The starting design is a helical minibinder of 83 residues, set against a DUF4428 domain-containing protein from Lachnospiraceae. Every structure and outcome here is computed, and nothing has been measured.

Target: MIRKGELEMKTCDICDAPLGMFKKFRYAEGYICKACYEKASNHFTETIAKKSYGEIRKLCERQGGLTEDFEITGRIGNYILFDEKNRKICLLNNRINQKQVSEPEFYPLDKISECRIDYRPFMPLGELEDKIKSKEAGTIHSLKVLIKLEDGQEKQIPLISNPVRIKSFAMKQSFSFAKRIAEEIERLKGESVQA

Starting design: MSNEEKAERLVEIFENVERIQLGGELDEEDEEEIERAKERIREIAGDEPIIEELVEEVDDVIGADTEQSLDDIFEWFLKRLDQ

The predicted pose of the binder on its target:
């Protein structure tokens, strides 16, 4: 018989909070909870994977926000931060499946010309939604949120990078996040008229 | 073993799979751990009619870049086991 306590309850190396099965963050010498990771990573904009315990403790003690020009008012997962006050977004670029992350990127909402959900193989969005609800057979080979800037640059938030079954739980969760991101960006673009 | 206990054990296995996913590109040791995770799922599921679907979810988790909700995946496993 395996009781819950016999699963070797792990605790955050910084604050001793219990660590969840999917809510723990790796650094060079162990794991920390999401709250401590948020502090040590400067609101998810920096990587900590190779930092020592001493460095993590010091980073967790710092005060203030990301930069002087960005005030976090919203966040969706580990993908994107929002600053409604200064009308900016931050693409975190610290995707879960990568050992090395790119620098976070900041863009004015006013410079975003298009935001859409992109996936392969292509089908109408409503069809994909129906297939997910019906748990139909098939796979999606990629899923991302595409953000097109007025200068022609295109940025990506990948959510599926390798084939995933449409009927899987992973597909349901990934698609939910993609929708939340796209909808929030479009909502915030629509509110700018009142400034 | 009750279906609730099976679901708890399955969630534990998928925590380990997510840890492999966070490591980035898979090496030979990672691939061995993924196969071990599939074997553990088969051991837990026993004669459940959905064994192959549960084993395949390992590959779906590896394919997705998405953080999973512990409570949601537990309920999903429990629902599938109750079929």
């Amino acid at each position: 018989m395996i009781r819950k306590g016999e699963l070797e309850m792990k605790t955050c190396d910084i604050c001793d909070a219990p660590l969840g099965m999917f809510k723990k963050f790796r650094y060079a010498e162990g794991y920390i909870c999401k709250a401590c990771y948020e502090k040590a990573s400067n609101h998810f904009t920096e990587t900590i994977a190779k930092k020592s315990y001493g460095e993590i403790r010091k980073l967790c003690e710092r005060q203030g926000g990301l930069t002087e020009d960005f005030e976090i008012t919203g966040r969706i997962g580990n993908y994107i931060l929002f600053d409604e006050k200064n009308r900016k977004i931050c693409l975190l670029n610290n995707r879960i499946n990568q050992k090395q992350v790119s620098e976070p990127e900041f863009y004015p909402l006013d410079k975003i010309s298009e935001c859409r959900i992109d996936y392969r193989p292509f089908m109408p969005l409503g069809e994909l939604e129906d297939k997910i609800k019906s748990k139909e057979a098939g796979t999606i080979h990629s899923l991302k949120v595409l953000i097109k800037l007025e200068d022609g640059q295109e940025k990506q938030i990948p959510l599926i990078s390798n084939p995933v079954r449409i009927k899987s739980f992973a597909m349901k969760q990934s698609f939910s996040f993609a929708k939340r991101i796209a909808e929030e960006i479009e909502r915030l673009k629509g509110e700018s008229v009142q400034a | 073993m009750s279906n609730e206990e099976k679901a708890e054990r399955l969630v534990e296995i998928f925590e380990n799979v997510e840890r492999i996913q966070l490591g980035g590109e898979l090496d030979e040791e990672d691939e061995e751990e993924i196969e071990r995770a599939k074997e553990r799922i088969r051991e837990i599921a026993g004669d459940e009619p959905i064994i192959e679907e549960l084993v395949e979810e390992v590959d779906d988790v590896i394919g997705a870049d998405t953080e999973q909700s512990l409570d949601d995946i537990f309920e999903w496993f429990l629902k599938r086991l109750d079929q």

The binder's third helix presents Glu56, Glu57 and Asp60 to the target's Arg165, and the loop that follows runs along the target strand holding Leu159. Helix 4 rests on the target's Phe169 and Phe22, while helix 1 meets Met21 and Phe22. Each trial makes one substitution in the parent, the best design so far, and is judged against it.

Where does Gly63 to Asn belong: stronger binder, weaker binder, or no change?

Prediction: Stronger binder. Gly63, in helix 3, makes backbone hydrogen bonds with the target's Ser161 and Asn162. Asparagine keeps both, leans against Asn162 and adds a hydrogen bond to the backbone of Pro163. The binder's Glu67 also gains a bond to the target's Asn78 backbone. A small polar side chain seems to suit this target loop, and the variant becomes the parent.

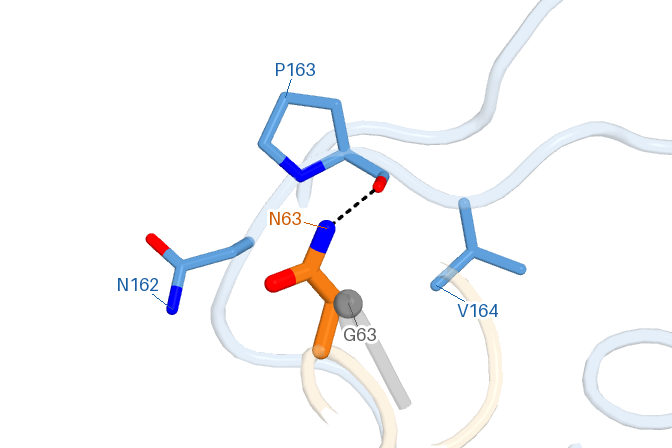
Gly63 to Asn, with the old residue in gray, the new in orange, and the target's Asn162, Pro163 and Val164 in blue. Dashes in these pictures mark polar contacts in a single prediction; the text counts only contacts that most of the models share.

Is binding better after Arg40 to Glu, or not?

Prediction: Not better; about the same. Neither side chain at this helix 2 position keeps a lasting contact with the target, which may be why reversing the charge matters so little. The parent keeps Arg40.

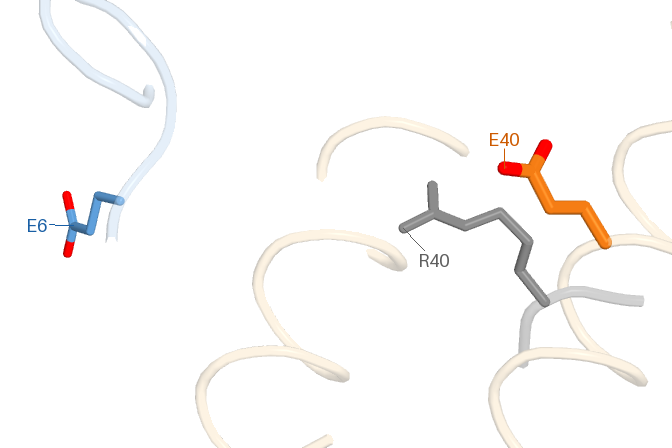
Arg40 to Glu, shown with the target's Glu6.

Is binding preserved, improved, or reduced following Glu15 to Gln?

Prediction: Greatly reduced, and the variant cannot be placed reliably on the target. In the parent, Glu15 of helix 1 only grazes the target's Met21 and Lys24. Glutamine is similar in size but neutral, so lost attraction to the lysine may contribute, though such light contact hardly explains so large a drop.

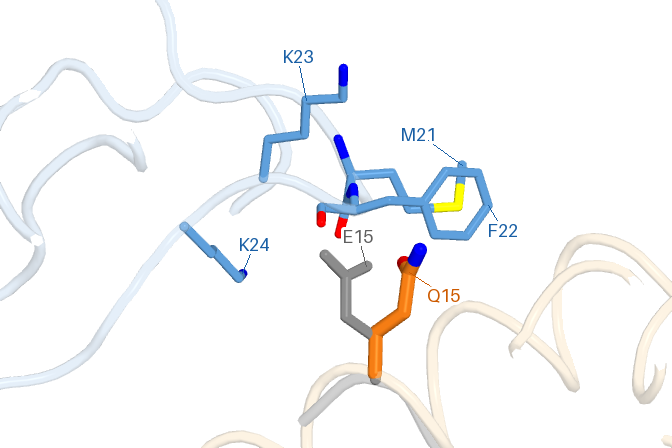
Glu15 to Gln, overlaid on the parent's pose beside target residues Met21 through Lys24.

What's the likely effect of Asp60 to Gly?

Prediction: Likely a large loss in binding, with no dependable bound arrangement. Asp60 sits against the target's Val164, Arg165 and Ser168, holding Arg165 by both a salt bridge and a hydrogen bond to its backbone. Glycine has no side chain to do this work and may also loosen helix 3.

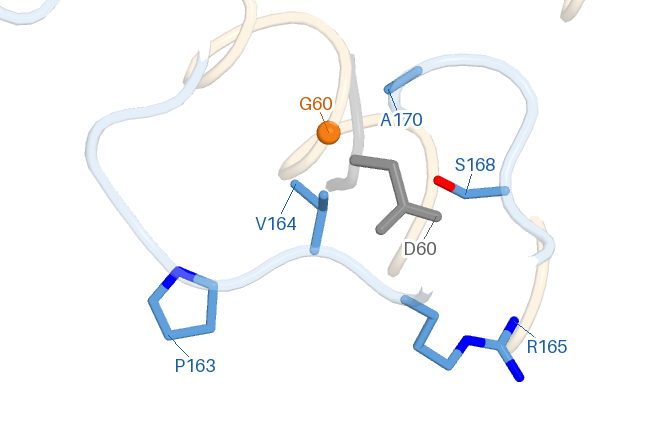
Asp60 to Gly, with the target's Val164, Arg165 and Ser168.

Good or bad for binding: Ile44 to Phe?

Prediction: Very bad, leaving the binder's placement uncertain. Ile44, in helix 2, has no persistent target contact, so the interface offers no explanation. The larger ring might disturb how the binder's own helices fit together.

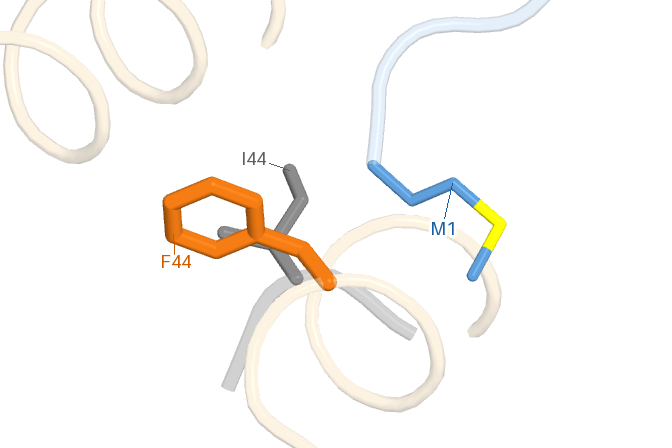
Ile44 to Phe, overlaid on the parent's pose with the target's Met1.

True or false: Glu57 to Ser makes a weaker binder?

Prediction: True, far weaker, and no convincing complex emerges. Glu57 forms a salt bridge with the target's Arg165, lies against Ser168 and Phe169, and hydrogen-bonds to the backbone of Phe169 and Ala170. Those two residues begin a target helix, where exposed backbone amides welcome a negative charge. Serine is uncharged and probably too short to reach them.

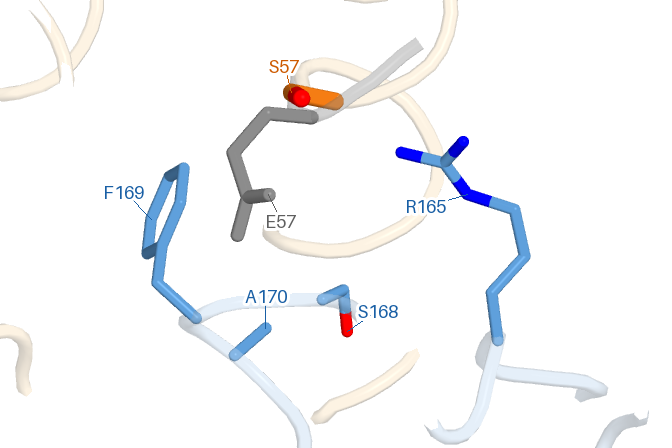
Glu57 to Ser, with the target's Arg165, Ser168, Phe169 and Ala170.

Which bin takes Arg19 to Gly: stronger binder, weaker binder, or no change?

Prediction: Much weaker binder, without a well-defined position on the target. Arg19 reaches from helix 1 to hydrogen-bond with the backbone of the target's Lys24. Losing that link could be the cause, as could glycine's tendency to destabilize helices.

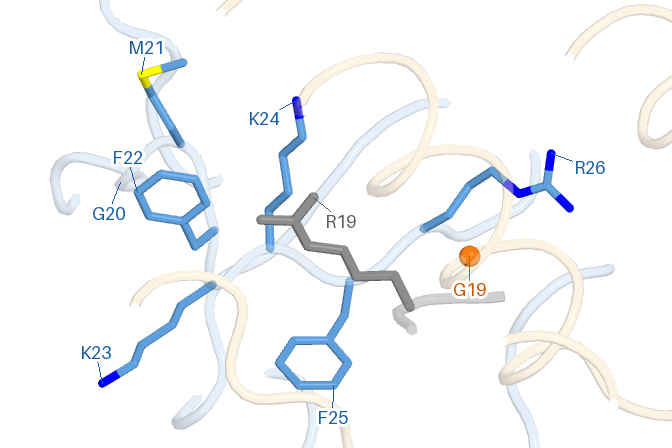
Arg19 to Gly, beside the target loop from Gly20 to Arg26.

Is binding better after Glu53 to Arg, or not?

Prediction: No, it's far worse, and how the variant would sit is unclear. Glu53 bonds to the target's Arg165 through its own backbone, which arginine could in principle do too. The likelier trouble is charge, since a positive side chain replaces a negative one near Arg165.

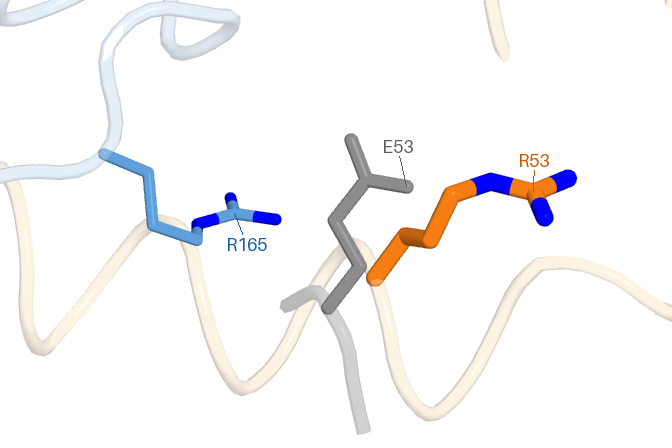
Glu53 to Arg, with the target's Arg165.

Does Ile73 to Phe leave binding preserved, improved, or reduced?

Prediction: Roughly preserved. Both side chains reach from helix 4 to the target's Phe169. Elsewhere, the binder's Leu22 loses touch with the target's Arg95, and Asn63 gives up its backbone bond to the target's Ser161. The ring seems tolerated without offering a net benefit, so the parent keeps Ile73.

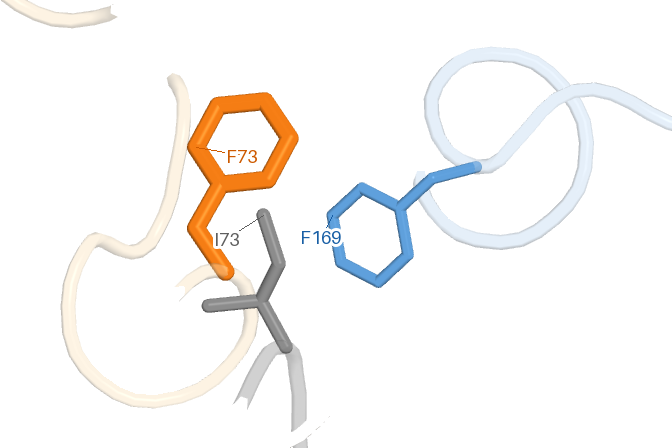
Ile73 to Phe, with the target's Phe169.

What is Asn63 to Pro likely to do?

Prediction: Likely a steep loss in binding, with no trustworthy fit. Asn63 bonds to the backbone of the target's Ser161, Asn162 and Pro163. Proline lacks both a backbone amide hydrogen and a polar side chain, and its rigid ring probably distorts this end of helix 3.

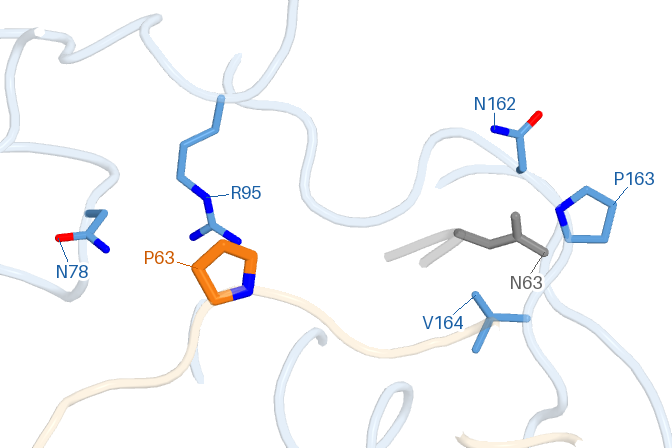
Asn63 to Pro, overlaid on the parent's pose near the target's Asn162, Pro163 and Val164.

Is Glu57 to Leu good or bad for binding?

Prediction: Bad by a wide margin, and the binder finds no clear seat. Leucine offers more bulk than serine to set against the target's Phe169, but it cannot reproduce glutamate's salt bridge or hydrogen bonds. Hydrophobic contact alone appears insufficient here.

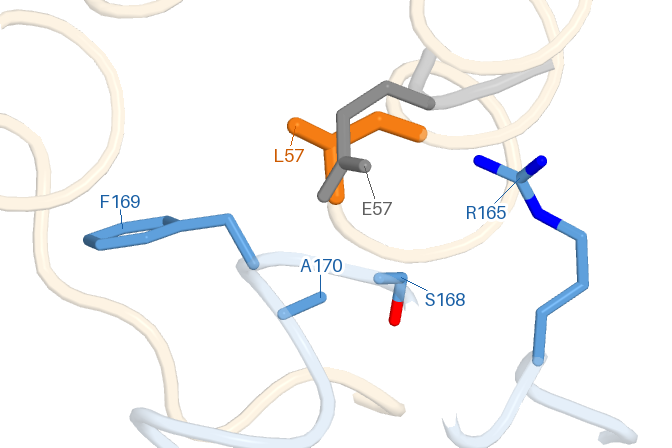
Glu57 to Leu, overlaid on the parent's pose with the target's Arg165, Phe169 and Ala170.

True or false: Glu57 to Phe weakens binding?

Prediction: True, severely, again with no reliable placement. An aromatic ring could in principle pair with the target's Phe169, but it sacrifices the same polar bonds. With serine, leucine and phenylalanine all faring badly, the missing carboxylate is the most plausible cause.

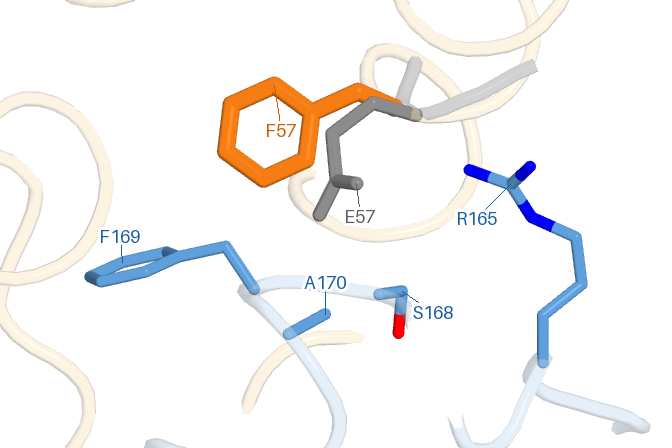
Glu57 to Phe, overlaid on the parent's pose with the target's Arg165, Ser168 and Phe169.

How would you sort Ile73 to Met: stronger binder, weaker binder, or no change?

Prediction: Much stronger binder. Methionine touches the target's Phe169, as isoleucine does. The binder's Asp71 now meets the target's Phe22, while Arg19 comes near the target's like-charged Arg26. These contacts don't fully explain the size of the gain. Perhaps a flexible, unbranched chain fits against Phe169 better than branched isoleucine or a rigid ring. Met73 joins Asn63 in the parent.

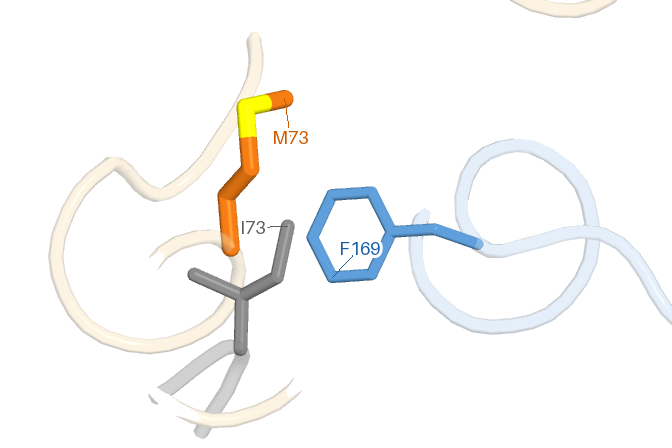
Ile73 to Met, with the target's Phe169.

Is binding better after Glu18 to Tyr, or not?

Prediction: Better, yes. Glu18, in helix 1, has no consistent target contact, and tyrosine only brushes the target's Phe169, so the benefit may be indirect. In the binder's loop, Asp65 and Gln68 gain hydrogen bonds to the target backbone at Ser161 and Lys24, respectively, and Glu67 meets the target's Phe177. Neighboring Thr66 loses its bonds to the target's Tyr79 and Leu159, along with its packing against Ser174. Tyr18 is carried forward.

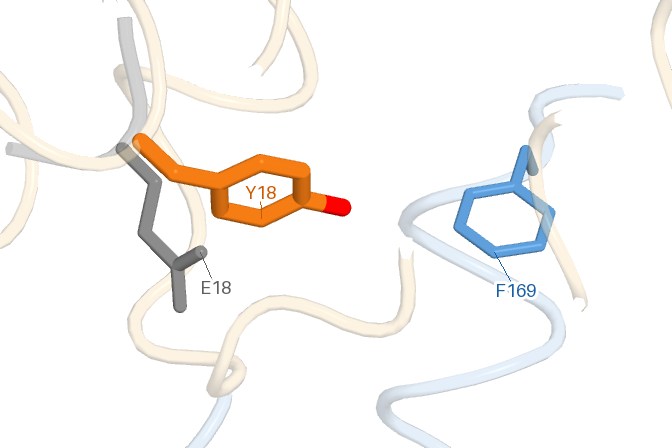
Glu18 to Tyr, with the target's Phe169.

Is binding preserved, improved, or reduced following Trp76 to Glu?

Prediction: Reduced. Trp76, in helix 4, spreads across the target's Lys135, Ser168, Phe169 and Lys172. Glutamate still touches Phe169 and forms a salt bridge with Lys135, but leaves the other two. Contacts also shift in the binder's loop, and its Glu56 stops resting against the target's Arg165. The new charge pair apparently cannot replace the broad ring, and Trp76 stays.

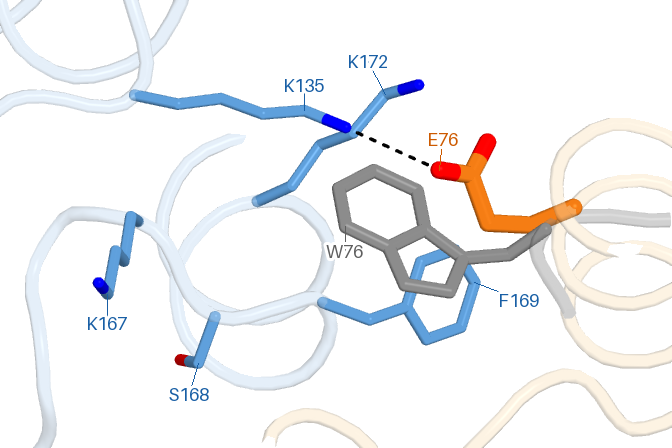
Trp76 to Glu, with the target's Lys135, Ser168, Phe169 and Lys172.

The best design of the series combines Gly63 to Asn, Ile73 to Met and Glu18 to Tyr. It is predicted to bind far better than the start, with a confidently modelled interface.

Final design: MSNEEKAERLVEIFENVYRIQLGGELDEEDEEEIERAKERIREIAGDEPIIEELVEEVDDVINADTEQSLDDMFEWFLKRLDQ

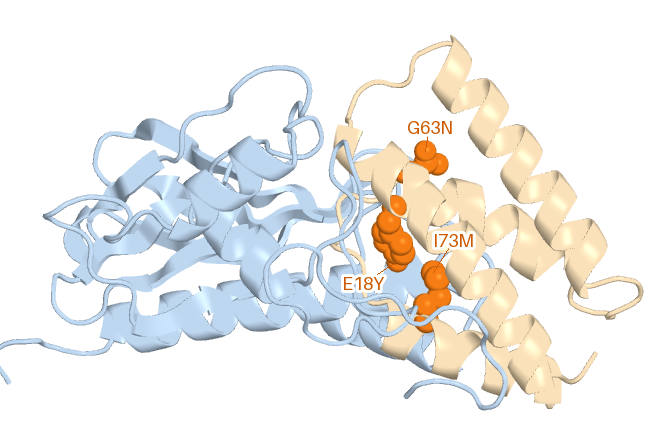
The final complex, with the target in pale blue, the binder in pale orange and the substituted side chains as orange spheres.

The predictions favor a binder whose third helix turns an acidic face toward the target's Arg165, with Glu57 and Asp60 supplying both salt bridges and hydrogen bonds to the target backbone. At binder position 63, they prefer asparagine, which adds a polar contact while keeping the backbone pairing. Around the target's Phe169, they favor flexible methionine at binder position 73, broad tryptophan at 76 and, for less clear reasons, tyrosine at 18. They also favor keeping the binder's Glu15 and Arg19 near the target's Lys24 loop. The binder changes they count against are an uncharged residue at 57, glutamine at 15, glycine at 19 or 60, arginine at 53, proline at 63, glutamate at 76 and phenylalanine at 44.